# Tuning a helical minibinder against a bacterial GDYXXLXY domain protein

The target was a bacterial protein containing a GDYXXLXY domain, and the sequence used may represent just one domain of it.

Target sequence: MTSRARLWLFAAMALLQLAAPASMIYSREQTLSKGEEFKFRTAPVDPYDAFRGRYVALGFENRAALAPGVTAPFGQRLYATIEKGDDGFAKFGVATLSPPKDKPYLKVRAGYASGEGEINLQLPFDRFYMEEGRAPAAEAAYREHNRRGAQDAYVTVRVRDGDGVIENLYVGGKPIADFVKEAKP

The site had two parts. One was a largely hydrophobic helix near the target's N-terminus, running past Phe10, Met13, Gln17 and Met24. The other was a stretch of strands and loops that mixed aromatic residues (Tyr55, Phe74, Tyr112) with charged ones (Asp46, Arg54, Asp126, Arg127). The starting binder had 90 residues and reached both parts with two helices.

Starting binder: KIIITKTIISIILTKITIKLLQIVVEDAQTRKRRIRRIIRRIRQQRPTEEKREFIREAQQEIKKENKTVKKKIKATKITIIATIIIVLIK

The two are predicted to dock like this:
Amino acid sequence: MTSRARLWLFAAMALLQLAAPASMIYSREQTLSKGEEFKFRTAPVDPYDAFRGRYVALGFENRAALAPGVTAPFGQRLYATIEKGDDGFAKFGVATLSPPKDKPYLKVRAGYASGEGEINLQLPFDRFYMEEGRAPAAEAAYREHNRRGAQDAYVTVRVRDGDGVIENLYVGGKPIADFVKEAKP
Amino acid sequence: KIIITKTIISIILTKITIKLLQIVVEDAQTRKRRIRRIIRRIRQQRPTEEKREFIREAQQEIKKENKTVKKKIKATKITIIATIIIVLIK
């Protein structure tokens, strides 16, 4: 094997190893830059889900109506339409087995069936990542605001081709990063 | 000179690859915990065949998650080993 061939082999392996993170970054950037913005209210987070170091665990209202004639075992890939309510906050409409045409939607998975024609959804976003060391303070701020009975926390999510990326988390009308900076010792 | 550069690049690539694996494992653990909590809640209710079928489906989802994580770990190991071999070849 020539020296040039060995160099090309090393370059090929390096490119393959970089392909995964590059595709993830590219996909995330495309969703953030080209996606439609939706506001999703957060629901109180179960403390059991709360802690894994680098993120704030988030809860959402996650019910949708199943399309007529659709049944979905747990984990089934579904496509849930997104609607903006009168208050400007998003809600899920109908979950189908195929991507809806001409409507914003998210790729989700079926959760527990909650009665006649409704189903809980497993969302592709359920946490907001922060720098290590800031997540505990951010979680405390999120929990305090959600404890009040009326929710004053929401996320902005960019949605594109069924993909959703949390853009920012707002608590008390302010980005959560503002609370973490002021509270830092 | 060229050897030092290849070693540095290899270390950086390995760190990135391990970090990606850690994110995948953490995400899988979170999803599995959520599913197990749902199963526990349903088992506290009066048993029905519908609830038993749901539990089986949810357990199948956990198994699928474990299988996916195992595949990712294996692929990561192979990638790291291949990189080491390529760096050691002249």

Every structure here was computed, as was every verdict on whether an edit strengthened, weakened or maintained binding; nothing was measured. Each mutant was built from and compared with the parent, meaning the best design up to that point.

## The second helix at Gln122 and Gln17

The E61Q/T79M mutant came out ahead in the prediction. Both edits lay in the binder's second helix. Gln61 rested against the target's Phe74, as the glutamate had, and added a hydrogen bond to the target's Gln122. An amide can donate as well as accept hydrogen bonds, which may suit that partner. Met79 kept the threonine's contact with target Gln17 while offering a longer, greasier side chain. Neither edit was tested alone, so the credit could not be divided. This mutant became the parent.

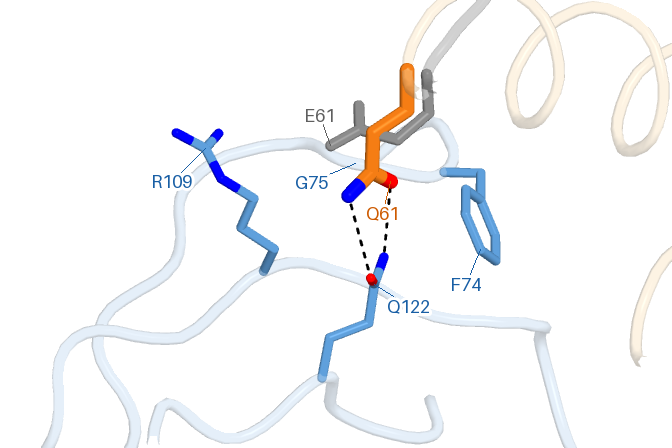
E61Q near Phe74 and Gln122, with the old side chain in gray, the new one in orange and target residues in blue. Throughout, dashed lines are the polar contacts of just the one model drawn; a bond that most other predictions lack is treated as absent in the text.

## The first helix at Arg54 and Tyr112

E26P brought a large predicted loss. Glu26, in the binder's first helix, had formed a salt bridge with the target's Arg54, and the mutant could not be placed reliably on the target. Proline removes the charge, but it also lacks the backbone NH that a helix needs, so damage to the helix was a plausible cause.

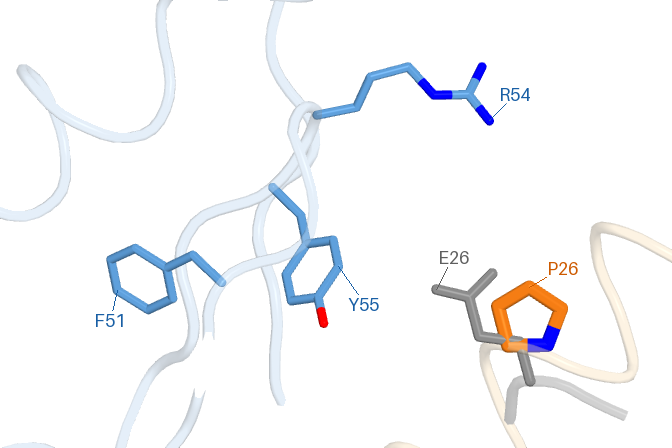
E26P beside the target's Phe51, Arg54 and Tyr55.

I42M left the prediction essentially unchanged, and the parent stayed. Near the end of the first helix, methionine leaned on the target's Tyr112 just as isoleucine had, suggesting that either hydrophobic shape would serve. The binder's Glu26 also lost its salt bridge in this model, a hint that proline had cost more than that charge pair.

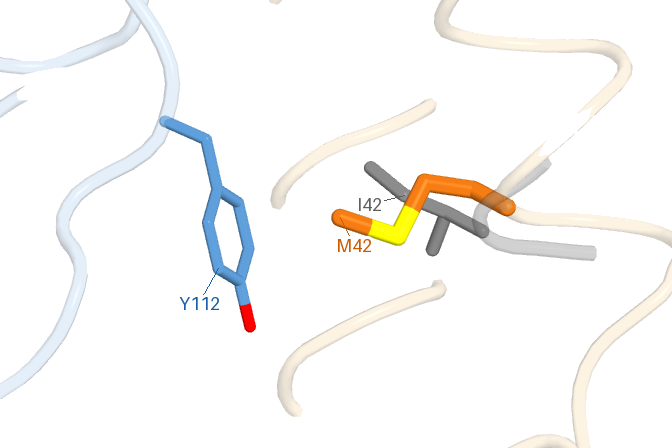
I42M next to the target's Tyr112.

## Along the target's N-terminal helix

M79L/K90R finished level with the parent and was not kept. Where Met79 had touched the target's Gln17, leucine reached Met13 and Leu16 as well. At the binder's C-terminus, Lys90 had sat against the like-charged target Arg6, which Arg90 only grazed. Both changes looked helpful, and the contacts did not explain why no gain followed.

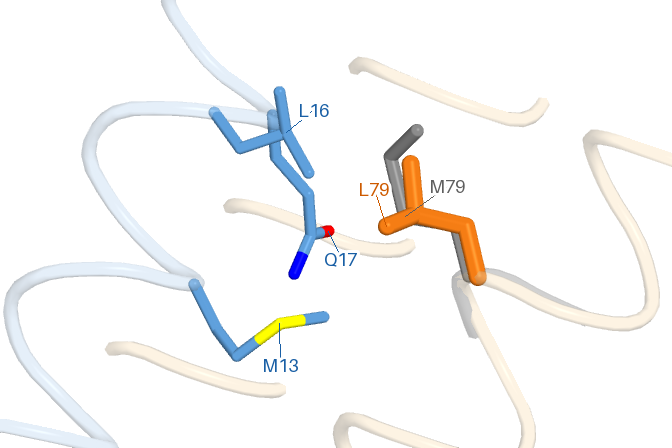
M79L with the target's Met13, Leu16 and Gln17.

L20K fell behind in the prediction. Leu20, in the first helix, had covered the target's Ala20 and Met24, and lysine touched these along with Pro21. That patch is nonpolar, however, and the likely cost was bringing a charged amine to a surface with nothing to compensate it.

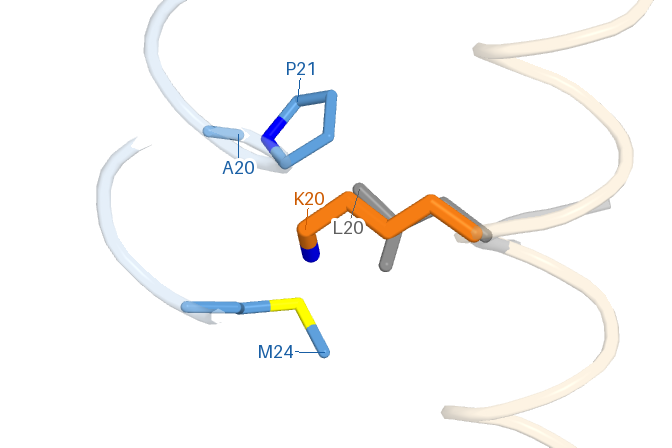
L20K at the target's Ala20, Pro21 and Met24.

## The aspartates, Tyr55 and Arg127

I16Y/R34L/R37S/Q45E came out far behind in the prediction, with no dependable binding pose. In the parent, the binder's Arg34 had paired with target Asp49 and Asp126, while its Arg37 had paired with Asp46 and lain against Tyr48. Ile16 had contacted target Pro21, and Gln45, in the binder's loop, had only brushed Tyr112. Removing positive charges from an acidic region was a reasonable suspect, though no single edit could be blamed.

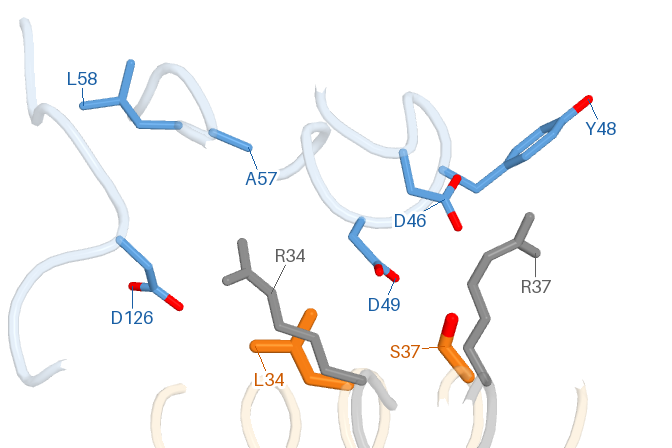
R34L and R37S near the target's Asp46, Tyr48, Asp49 and Asp126.

T30I produced a predicted gain. Thr30, in the first helix, had touched and hydrogen-bonded to the target's Arg127. Isoleucine gave up the hydrogen bond, stayed against Arg127 and also met target Tyr55. A tyrosine ring and the aliphatic stem of an arginine can make a good seat for a hydrophobic side chain, and here that apparently outweighed the polar bond. T30I was carried forward into the new parent.

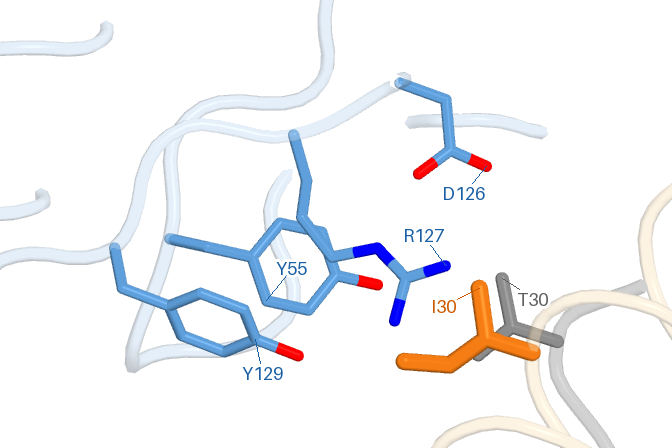
T30I among the target's Tyr55, Asp126, Arg127 and Tyr129.

## Phe10, Phe74 and the Met24 patch

For K6L/R33K/R41K/A58K, the result was a large predicted loss, and the model settled on no trustworthy pose. The binder's Lys6 had lain against target Phe10, its Arg33 had hydrogen-bonded to Tyr55 while crowding Arg52, and its Arg41 had paired with Asp46. Ala58, in the second helix, had sat against target Phe74. Putting a long, charged lysine in that alanine's place may have been disruptive, but the edits were not separated.

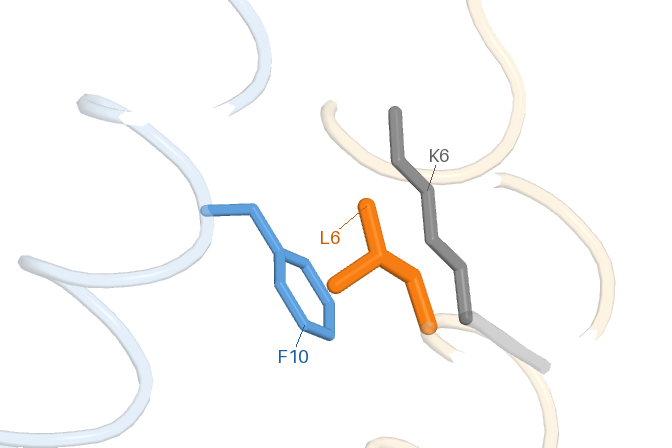
K6L near the target's Phe10, with the mutant overlaid on the parent's pose.

L20M made no real difference to the prediction and was set aside. Methionine kept leucine's contacts with the target's Ala20 and Met24 and added Pro21. Lysine had touched the very same residues and fared worse, which suggested that nonpolar character mattered more here than extra reach.

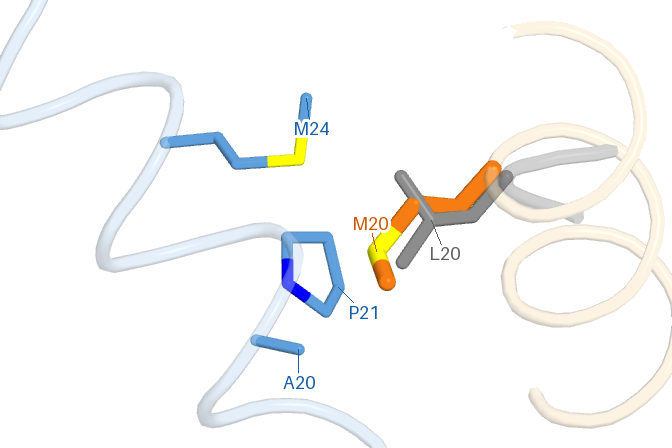
L20M against the target's Ala20, Pro21 and Met24.

I35Y/R41W/F54L/I86V landed well behind the parent in the prediction, and its placement was too uncertain to read contacts from. The binder's Ile35 had rested on target Phe74, and its Arg41 had paired with Asp46. In the second helix, Phe54 had covered target Tyr112 and Ala113, while Ile86 had nestled among Leu9, Phe10 and Met13. Enlarging some side chains while shrinking others may have spoiled the fit at several places.

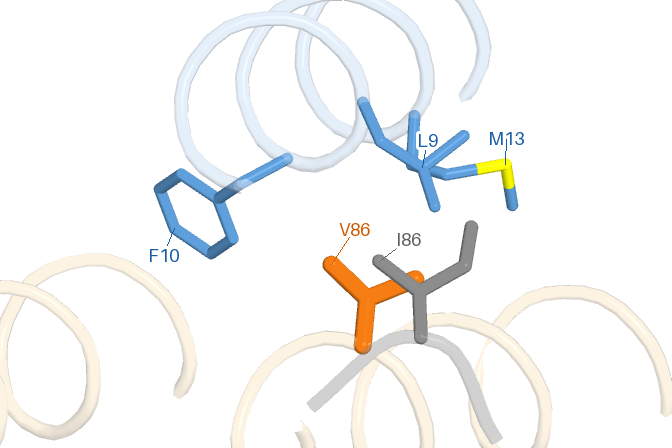
I86V by the target's Leu9, Phe10 and Met13.

With S10T, predicted binding held steady, and the parent was retained. Ser10, early in the first helix, had made no consistent contact, and threonine's extra methyl group brought it only just within reach of the target's Phe10. The position appeared to be peripheral.

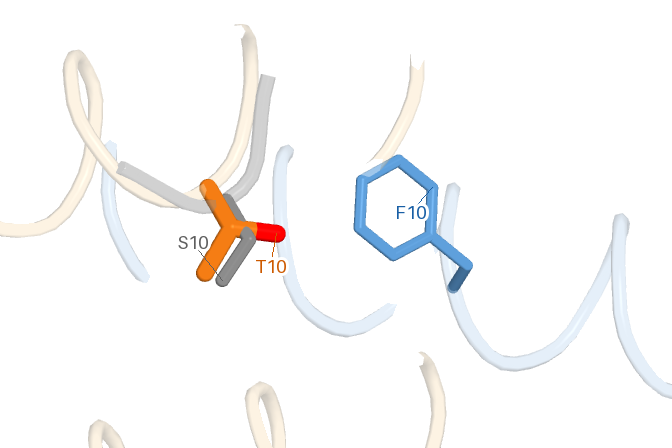
S10T near the target's Phe10.

## Around Asp126 and Tyr112

R34P/E57Y gave a large predicted loss and no credible pose. The binder's Arg34 had formed salt bridges with target Asp49 and Asp126 and a hydrogen bond to the Asp126 backbone. Glu57, in the second helix, had lain against target Pro73 and Phe74 and bonded to the Phe74 backbone. Both sets of interactions were put at risk, and a mid-helix proline could have distorted the binder too.

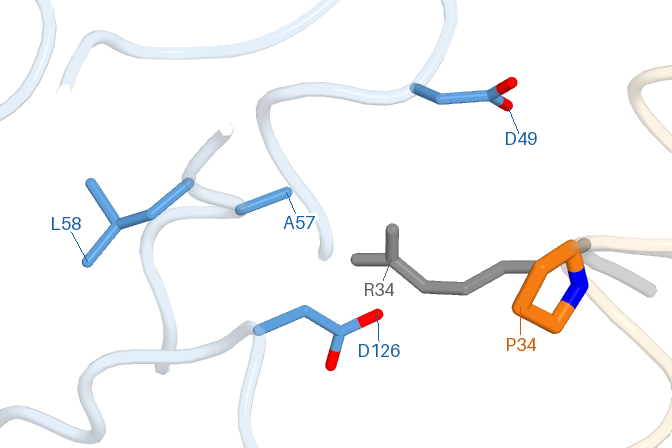
R34P with the target's Asp49, Leu58 and Asp126.

R41Q/F54Y/T83S/K90R was a tie in the prediction and was not adopted. Gln41 lost the arginine's salt bridge to target Asp46. Ser83, in the second helix, traded the threonine's hydrogen bond to target Gln17 for contact with Met13. Tyr54 covered target Tyr112 and Ala113 as phenylalanine had, and Arg90 preserved a backbone hydrogen bond to target Arg6. The lost polar bonds seemed dispensable, unless other changes offset them.

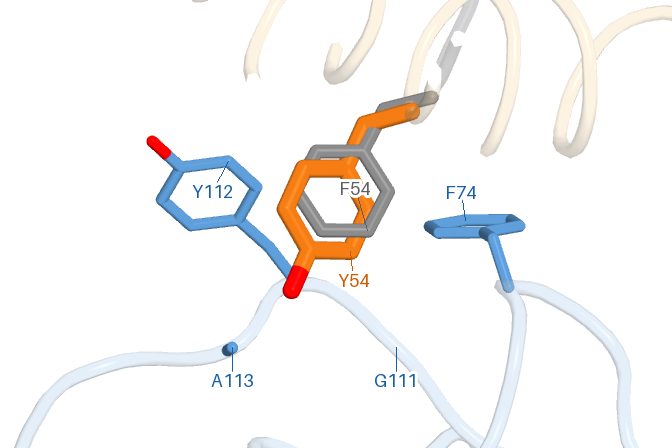
F54Y near the target's Phe74, Tyr112 and Ala113.

R34E came out behind in the prediction. Arginine's bonds to the target's Asp49 and Asp126 disappeared, and glutamate found no lasting partner. A negative side chain would be expected to shy away from those aspartates. As a lone edit, this gave the clearest evidence that position 34 favored arginine.

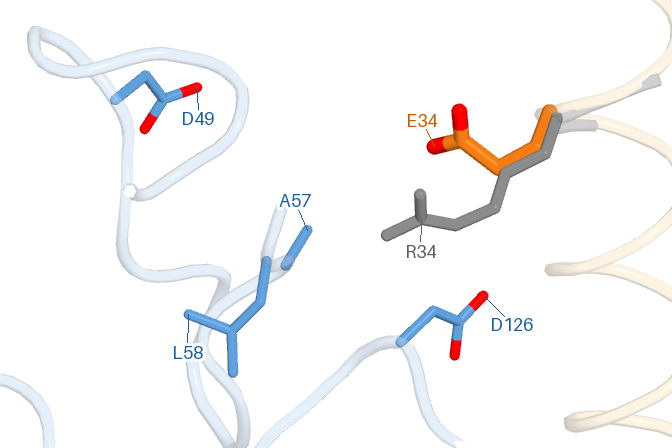
R34E near the target's Asp49 and Asp126.

## Hydrophobic contacts across the site

K6L/I18T/L20M/F54V delivered a predicted gain and was kept. Lys6 had touched only the target's Phe10, whereas leucine also met Leu7 and Arg6, removing a positive charge from that arginine's neighborhood. Position 18, in the first helix, had no steady target contact before or after. Met20 again added target Pro21 to Ala20 and Met24. Val54 stayed on target Tyr112 and exchanged Ala113 for Phe74, while the binder's Gln61 slipped off that ring.

L20M had been neutral alone, so the gain probably involved the other edits or their combination. The result also showed that leucine could be accommodated at position 6, despite its presence in an earlier mutant that fell far behind.

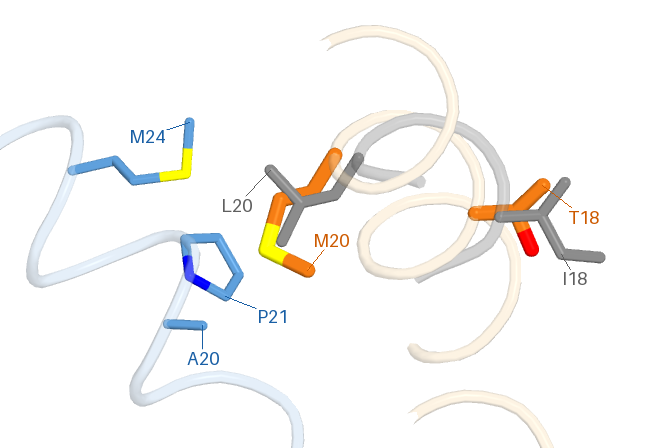
L20M and I18T, shown with the target's Ala20, Pro21 and Met24.

## The complex as a whole

That mutant was the best overall, far ahead of the start in the prediction and with a confidently modelled interface. It carried K6L/I18T/L20M/T30I/F54V/E61Q/T79M.

Final binder: KIIITLTIISIILTKITTKMLQIVVEDAQIRKRRIRRIIRRIRQQRPTEEKREVIREAQQQIKKENKTVKKKIKATKIMIIATIIIVLIK

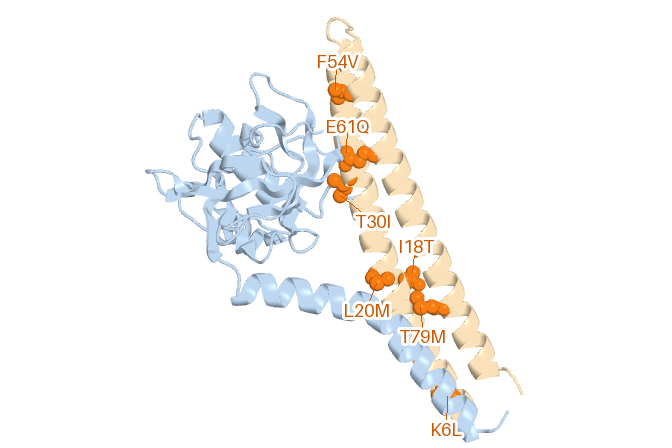
The whole final complex, with the target in pale blue, the binder in pale orange and side chains that differ from the start as orange spheres.

## What this target wants from a binder

The predictions favored nonpolar cover along the target's N-terminal helix, supplied by binder positions 6, 9, 13, 16, 79 and 86, with leucine or methionine at 20. Among the strands and loops, they favored isoleucine at binder position 30, against the target's Tyr55 and Arg127, and arginine at 34, facing its Asp126. These two had direct support from single edits.

Elsewhere the evidence was less direct. In the best model, the binder's Ile35, Ile38, Ile42, Val54 and Ala58 covered the target's Phe74 and Tyr112. Binder Glu26 and Asp27 paired with target Arg54 and Arg127, while binder Glu57 and Gln61 hydrogen-bonded to the target's Phe74 backbone and Gln122, respectively.

The predictions disfavored lysine at binder position 20, glutamate at 34 and proline within the first helix. Extra contacts alone did not ensure a predicted gain: the side chain's chemistry also had to suit the patch it touched.